# A nanobody on the helix and strand face of an IclR-type regulator

## The surface and the starting binder

The surface to be covered is mixed in character. Helical residues of the target supply Lys55, Ser56, Gln59, Arg60, Val63, Gln66 and Gln67, strands add Val73 and Ala79, and a loop contributes Pro76 and Glu77. Greasy patches therefore sit among polar and charged groups. The target is an IclR-ED domain-containing protein from Actinomycetes, and IclR-type proteins are known as bacterial transcription regulators.

The structures and binding outcomes below all come from computer prediction and are best read as reasonable guesses; none was measured.

Target sequence: MRIEEGDKDGSGQDKRSAGVRSMNSVLSTLRVFEEVALRQPIGVSELSRVTHIPKSSVQRCLVTLQQAGWLRVVDPEHARWGVTMKALALGLRGAGEQDLREVAGPVIKRLAAETDETVHLGLRDGEDYVVVAREDSTHVVRVFLDIGTRLPLQATSAGVAIMAHLEAAEVDQLLRRELQEFAEFPMPDADELRQEIARTAERGYALNISSSWYRPHVSSIAAVVTNSAEQPIAALTLSMPEIRYDSAREKNLAQSVIAAADEISRLISSS

The binder is a nanobody, a single antibody domain that makes contact through three loops, CDR1, CDR2 and CDR3. Its residues are numbered straight along the chain, not by an antibody scheme.

Starting binder: QVQLQESGGGLVQPGGSLRLSCAASGTDDSLTLMGWYRQAPGKERELVASILGIDSTYYAESVEGRFTISRDNVKNTLYLQMNSLKPEDTAMYYCRDFIYDSWGQGTQVTVSS

Predicted structure:
């Protein structure tokens, strides 16, 4: 994705661009790593099928990643692999100066207990929102996203909460992103989304009541989490099935989400 | 393709020991995903021990503590050291390469009182 692949022309132009010439074995190894993370526990045969990499090459990738500490055998009886905690630990260091998940844990547990709806905490990562923590509702019928789920900012109430704290030029750039591959989730056009971002900035929280952006029949309320520089680095979301959403409760739910998000923001700033 | 040839089976008394060998040929790769299976008459073939990657191993509960799997990458040979053998260990023992899904011909182990 970074720099042009397969360009082997030896001209000076290609050397400047291909000063980032890729190494196929490294790309294959990273693909195997990602597939293990997504599908674990998983074995060599299934990895070979999903990656289209020969089994012997997949095994070499797995052994390399094991030696580097990224993978381990998690199901020895069936020879299946999984990720170690190394990826999570490194990712949390890169997300900020503070372990956000550890700081937020008690706060999101309390919010979930108070509302009995699913709470998600996610980070901004470029143009995407990535779920990093979750506390489930006790209801049998509940909504949730798996930890590690990546969604476009403009497709979620969490992303709208984040965008409401960005400069207009940055929002304009984000809204130019095409989401044709996101066909299951029809998106408002850019003007509608900008209006929702403005409403969110005014009231202090984002709403998704129609559920057309993310998943049908899901309602959500989101509030931004900011760092010590007041940059929007994360968002806290309360999510529920549409049938449990009651507009008479909106202000109370929003106040709870905002208070929890503010508490998390204060905790990561004081450390 | 990989070809596997087991050896080292035989007749032994209860409490005795045997060392099985599985010579591998036809591949440049290391023996990083291989195992020993056994099949008693009238029973299904069962996994006994395996090597998984660099040095991860698996042992069936029935043989743990008594059997040791190992390999010699110079000789391209997989081993199964079987100690404290019991009559219920009597079976045809097979070497398998999980990458190429190849099996050896088997070597008979008989533990008789």
């Amino acid at each position: 994705m970074r720099i042009e692949e397969g360009d082997k022309d030896g001209s000076g132009q290609d050397k400047r661009s291909a000063g980032v010439r890729s190494m196929n074995s490294v790309l294959s190894t990273l693909r195997v790593f990602e597939e293990v993370a997504l599908r674990q526990p998983i074995g060599v045969s299934e990895l070979s099928r999903v990656t289209h990499i020969p089994k012997s090459s997949v095994q070499r990738c797995l052994v390399t990643l094991q030696q580097a500490g990224w993978l381990r055998v998690v199901d020895p009886e069936h020879a299946r692999w999984g990720v170690t905690m190394k990826a999570l630990a490194l990712g949390l260091r890169g997300a900020g100066e503070q372990d956000l998940r550890e700081v937020a844990g008690p706060v999101i547990k309390r919010l979930a207990a108070e509302t009995d709806e699913t709470v998600h905490l996610g980070l901004r990562d470029g143009e995407d929102y990535v779920v990093v923590a979750r506390e489930d509702s006790t209801h049998v019928v509940r909504v949730f996203l798996d930890i590690g789920t990546r969604l476009p900012l403009q497709a979620t109430s969490a992303g709208v909460a984040i965008m409401a704290h960005l400069e207009a030029a940055e929002v304009d750039q984000l809204l130019r992103r095409e989401l044709q591959e996101f066909a299951e989730f029809p998106m408002p056009d850019a003007d509608e989304l900008r209006q929702e971002i403005a409403r969110t900035a005014e009231r202090g929280y984002a709403l998704n009541i129609s559920s057309s952006w993310y998943r049908p029949h899901v309602s959500s309320i989101a509030a931004v989490v900011t760092n010590s520089a007041e940059q929007p680095i994360a968002a806290l979301t309360l999510s529920m099935p549409e049938i449990r959403y009651d507009s008479a409760r909106e202000k109370n739910l929003a106040q709870s989400v905002i208070a929890a998000a503010d508490e998390i923001s204060r905790l990561i700033s004081s450390s | 393709q990989v070809q596997l040839q087991e050896s080292g089976g035989g007749l032994v008394q209860p409490g005795g020991s045997l060392r099985l060998s599985c010579a591998a040929s036809g591949t440049d790769d290391s023996l990083t995903l291989m195992g020993w299976y056994r099949q008693a008459p009238g029973k299904e073939r069962e996994l006994v021990a395996s090597i998984l990657g660099i040095d991860s191993t698996y042992y069936a509960e029935s043989v743990e503590g008594r059997f040791t799997i190992s390999r010699d990458n110079v000789k391209n040979t997989l081993y199964l050291q079987m100690n404290s053998l019991k009559p219920e260990d009597t079976a045809m023992y097979y070497c398998r390469d999980f990458i190429y899904d190849s099996w050896g011909q088997g070597t008979q182990v008989t533990v008789s009182s």

In the starting model, CDR1 placed Asp29 in a salt bridge with the target's Arg60 and Thr32 in hydrogen bonds with Gln59. CDR2 laid Leu52, Ile54 and Tyr58 over the nonpolar patches, and CDR3 set Ile99 against Lys55, Ser56 and Gln59.

## CDR2 and CDR1 across the helix and strand

The first design carried two mutations, S56T in CDR2 and F98M in CDR3. Introduced into the binder together, they gave a predicted affinity that was greatly improved, and both were carried forward. Ser56 had hydrogen-bonded to the target's Gln66 and packed against Val73. Thr56 kept the Val73 contact and added Pro76, though the hydrogen bond was no longer seen. Phe98 had only grazed Lys55, and Met98 made no lasting contact. Threonine's extra methyl group may have helped against Pro76, but the two mutations were never separated, so neither can be credited.

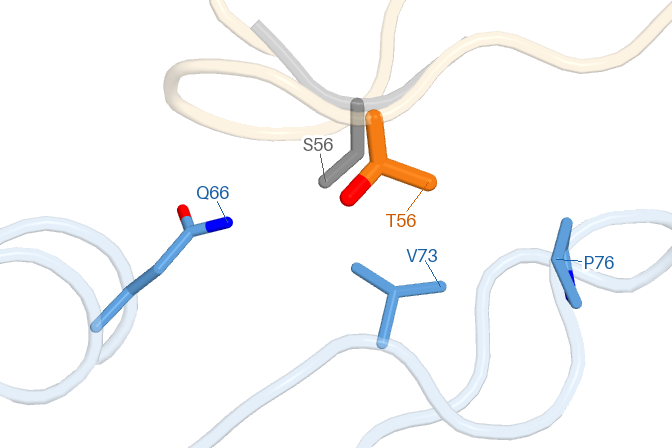
S56T in CDR2, with the old side chain in gray, the new one in orange and the target's Gln66, Val73 and Pro76 in blue. Here and below, any dashes link polar atoms that lie close in one sampled model; the text counts only contacts that most of the models share.

The next design changed CDR1 with L33R. With this mutation, the binder likely ranked below the best design so far, and it was dropped. Leu33 had packed against the target's Gln59. Arg33 made only light contact with Val44, Gln59 and Ala79, while the binder's Leu52 shifted its packing, gaining Trp81 and losing Pro76. A plausible reason is that a long, charged side chain gained too little from a spot lined partly by nonpolar Val44 and Ala79.

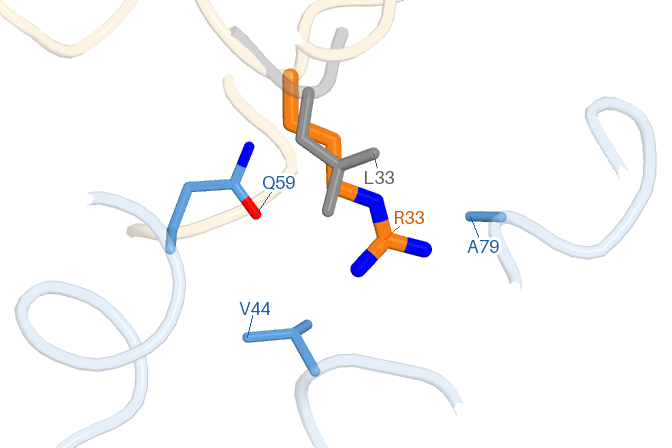
L33R in CDR1, shown with the target's Val44, Gln59 and Ala79.

Another double design paired D29L in CDR1 with I54L in CDR2. The binder with D29L and I54L was predicted to be a far weaker hit than the best design so far, and neither mutation was kept. Asp29 had held its salt bridge with the target's Arg60. Ile54 had packed on Val63, Gln66 and Gln67, with its backbone hydrogen-bonded to Gln66. Neither new leucine could be placed reliably in the model, so the replacement contacts are unknown. Leucine cannot form a salt bridge, but with both positions changed at once the loss cannot be assigned to either.

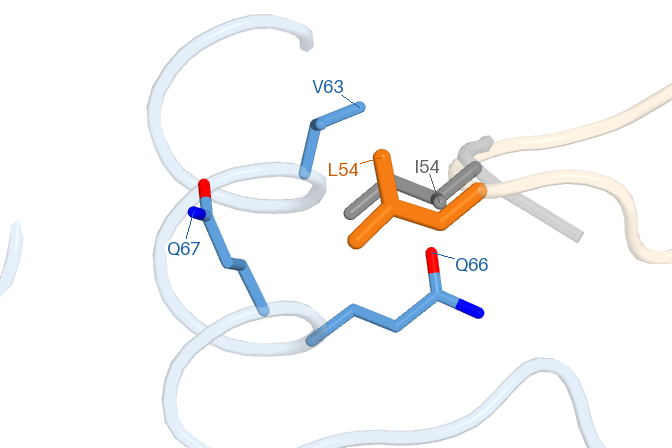
I54L in CDR2, shown with the target's Val63, Gln66 and Gln67.

## CDR3 against Lys55 and its neighbors

Attention then moved to CDR3 with I99L. Set against the best design so far, the variant was found to be superior in predicted binding, and it became the new reference. Ile99 had packed on the target's Lys55, Ser56 and Gln59. Leu99 held all three, reached Val44 as well, and showed a backbone hydrogen bond to Lys55. Elsewhere, Thr56 now hydrogen-bonded to Gln66, while three binder contacts disappeared: Leu33 on Gln59, Asp55 with Gln66, and Asp101 with Lys55. Leucine is as nonpolar as isoleucine but differently branched, and that shape probably suited the pocket around Val44 better.

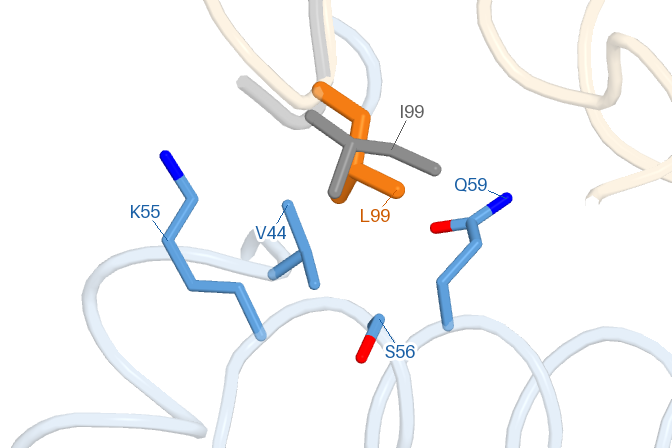
I99L in CDR3, shown with the target's Val44, Lys55, Ser56 and Gln59.

## Tyr58 by Glu77 and Asp29 by Arg60

The mutation Y58E came next, in CDR2. Introduced into the binder, it gave a predicted affinity that was badly compromised, so Tyr58 stayed. The tyrosine had packed on the target's Pro76 and Glu77, whereas Glu58 had no dependable position in the model. The likely problem is charge: a negative side chain was placed beside the target's own negative Glu77, and the aromatic surface against Pro76 was lost.

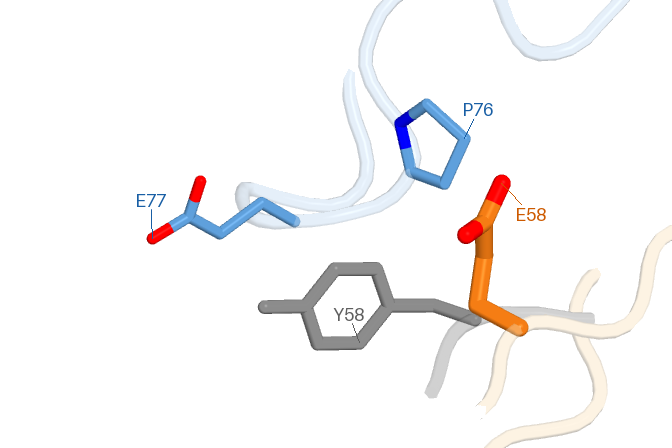
Y58E in CDR2, shown with the target's Pro76 and Glu77.

D29P revisited CDR1, this time as a single mutation. With it, the binder likely ranked alongside the best design so far; without a gain, it was not carried forward. Asp29's salt bridge with the target's Arg60 vanished, and Pro29 made no lasting contact in its place. The contacts alone do not explain why losing a salt bridge cost so little. One inference is that this bridge, exposed to water, contributed little on balance.

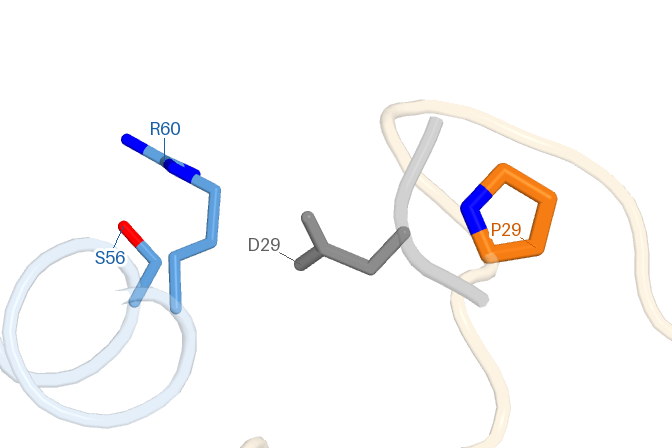
D29P in CDR1, shown with the target's Ser56 and Arg60.

Y58L then tested a nonpolar, uncharged side chain at the CDR2 tyrosine. The binder with Y58L was a weaker hit than the best design so far, by prediction, and Tyr58 was retained. Leu58 still packed on the target's Pro76 and Glu77, but the hydrogen bond from the binder's Thr56 to Gln66 was lost. Leucine lacks tyrosine's aromatic ring and hydroxyl group, which probably made for a poorer cover over this loop even though the same residues were touched.

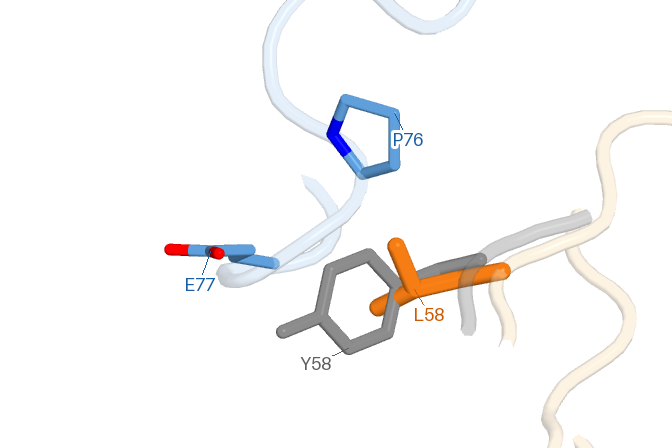
Y58L in CDR2, shown with the target's Pro76 and Glu77.

## Leu99, Leu52 and Gly53 around the nonpolar patches

L99W put a much larger side chain into CDR3. Set against the best design so far, the variant was found to be far inferior in predicted binding, and Leu99 was kept. Leu99 had packed on the target's Val44, Lys55, Ser56 and Gln59, with its backbone hydrogen-bonded to Lys55. Trp99 could not be positioned with any certainty. Its bulk was probably more than this site could take.

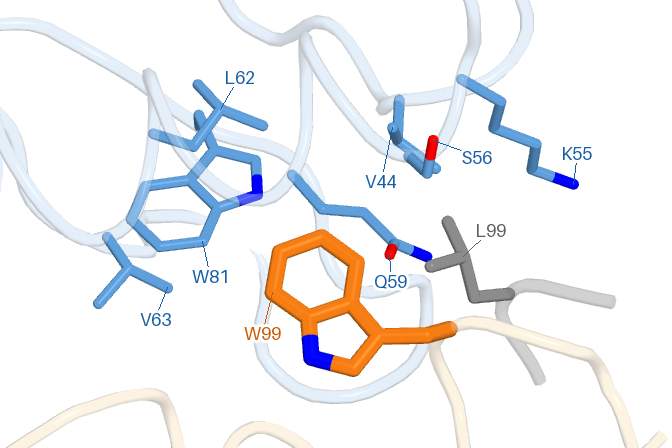
L99W in CDR3, shown with the target's Val44, Lys55, Ser56, Gln59, Leu62, Val63 and Trp81.

L52I made a subtler change in CDR2. Introduced into the binder, it gave a predicted affinity that was improved, and it was carried forward. Leu52 had packed on the target's Val73, Pro76 and Ala79. Ile52 kept all three and added Trp81, while the binder's Thr32 gained packing on Gln59. The two side chains are equally greasy and similar in size, so the benefit probably came from isoleucine's shape matching this nonpolar patch.

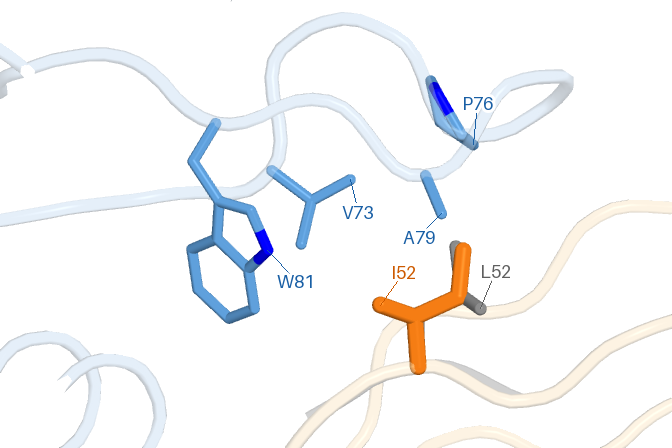
L52I in CDR2, shown with the target's Val73, Pro76, Ala79 and Trp81.

Next door, G53N gave a side chain to a glycine. With G53N, the binder likely ranked far below the best design so far, and Gly53 was restored. The glycine had only brushed the target's Gln59, Val63, Gln66 and Trp81. Asn53 made a new hydrogen bond to Gln66, and the backbone of Ile52 gained one to Gln59. Against that, Thr32 lost both of its hydrogen bonds to Gln59 and its packing there. The added side chain probably crowded a close-fitting spot, at a cost that the new bonds did not repay.

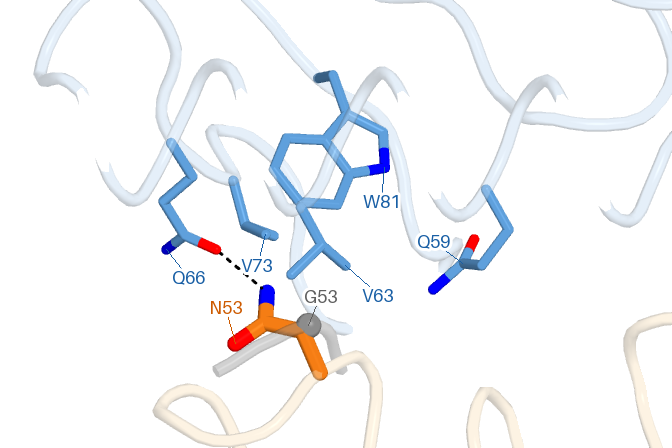
G53N in CDR2, shown with the target's Gln59, Val63, Gln66, Val73 and Trp81.

## Leu99 and Thr32 around Gln59

L99T placed a small, partly polar side chain in CDR3. The binder with L99T was predicted to be a much weaker hit than the best design so far, so Leu99 remained. Thr99 kept the backbone hydrogen bond to the target's Lys55 and the packing on Lys55 and Gln59, and it gained a hydrogen bond to Gln59. It no longer packed on Val44 or Ser56. Thr32 also lost its hydrogen bonds to Gln59 and its packing on Val63. Threonine is shorter and less greasy than leucine, which probably left the nonpolar part of the site poorly filled.

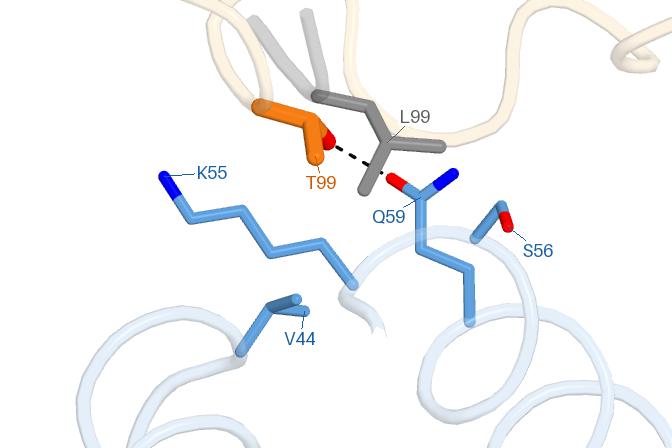
L99T in CDR3, shown with the target's Val44, Lys55, Ser56 and Gln59.

L99F tried an aromatic ring at the same position. Set against the best design so far, the variant was found to be far inferior in predicted binding, and it was dropped. Phe99 reproduced every contact that Leu99 had made with the target, including the backbone hydrogen bond to Lys55. The one recorded loss was the packing of the binder's Tyr100 on Ser56. That seems too little to explain so large a drop, though the bulkier ring may have fitted less comfortably.

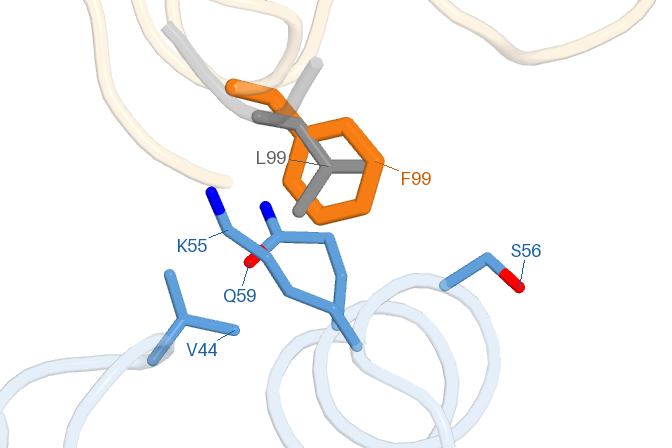
L99F in CDR3, shown with the target's Val44, Lys55, Ser56 and Gln59.

T32H turned to the CDR1 residue facing Gln59. Introduced into the binder, it gave a predicted affinity that was compromised, and Thr32 stayed. The threonine had hydrogen-bonded to the target's Gln59 through both backbone and side chain, and had packed on Gln59 and Val63. His32 kept the backbone bond and the Val63 contact but lost the side-chain bond and the packing on Gln59. The larger ring probably could not sit against Gln59 as the compact threonine did.

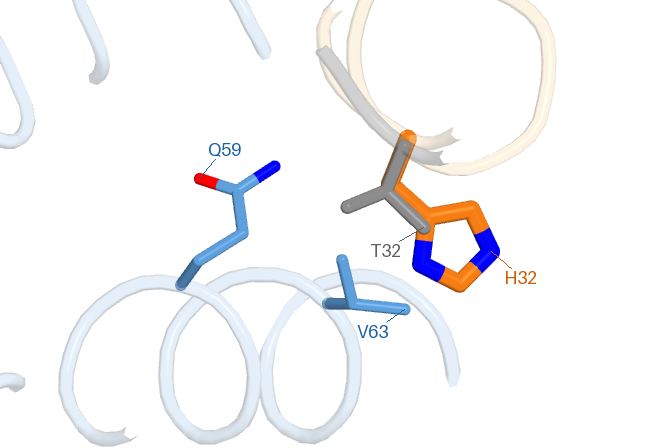
T32H in CDR1, shown with the target's Gln59 and Val63.

T32I kept a branched side chain at that position but removed its hydroxyl group. With T32I, the binder likely ranked far below the best design so far, and it was not adopted. Ile32 still packed on the target's Gln59 and Val63, yet both hydrogen bonds to Gln59 were gone, and Tyr100 lost its contact with Ser56. Isoleucine's side chain cannot hydrogen-bond, so a polar partner was probably left unsatisfied.

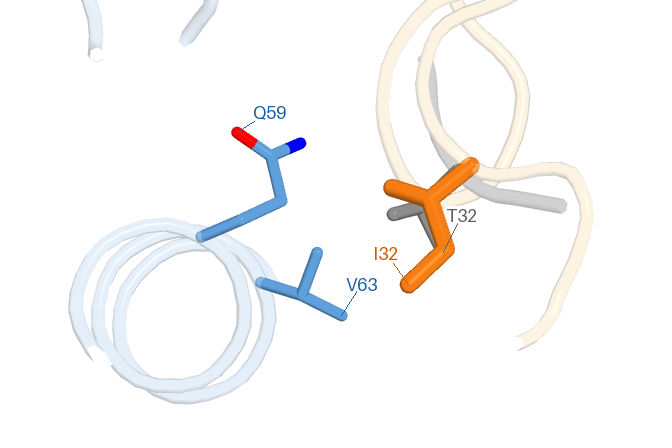
T32I in CDR1, shown with the target's Gln59 and Val63.

## The final design

The overall best was the design carrying S56T, F98M, I99L and L52I. It was predicted to bind far better than the starting binder, and its interface was modelled with confidence.

Final binder: QVQLQESGGGLVQPGGSLRLSCAASGTDDSLTLMGWYRQAPGKERELVASIIGIDTTYYAESVEGRFTISRDNVKNTLYLQMNSLKPEDTAMYYCRDMLYDSWGQGTQVTVSS

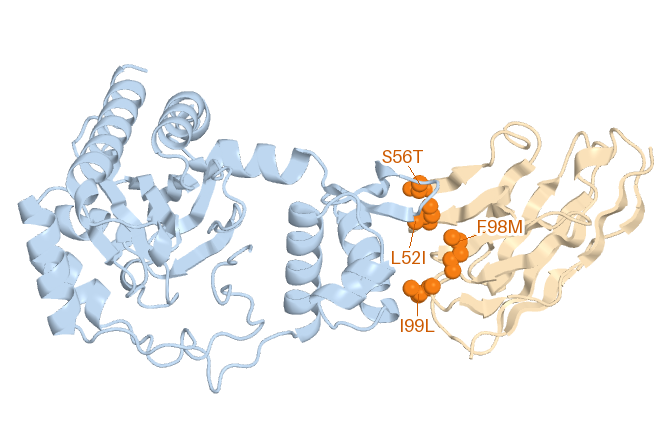
The whole final complex, with the target in pale blue, the binder in pale orange and the side chains that differ from the start as orange spheres.

## What this target wants from a binder

The predictions favored a snug nonpolar core framed by a few well-placed polar contacts. At position 99, leucine was preferred over isoleucine, and tryptophan, phenylalanine and threonine all fared far worse. The site by Val44, Lys55, Ser56 and Gln59 seems to want a greasy side chain of medium size, and matching contacts did not guarantee a good result. Position 52 favored isoleucine over leucine against Val73, Pro76, Ala79 and Trp81.

Position 32 called for a small side chain that can both pack and hydrogen-bond to Gln59, as threonine does. Position 58 favored tyrosine over Pro76 and Glu77; leucine was worse, and a negative charge there much worse. Glycine at 53 is best left without a side chain, and arginine at 33 is best avoided.

Other lessons are less certain. Threonine at 56 arrived together with methionine at 98, so their separate worth is unknown. Ile54 is sensibly kept, but its only replacement was tested alongside a change at Asp29. The salt bridge from Asp29 to Arg60 looked dispensable when proline replaced the aspartate alone, which makes position 29 a reasonable place to explore further.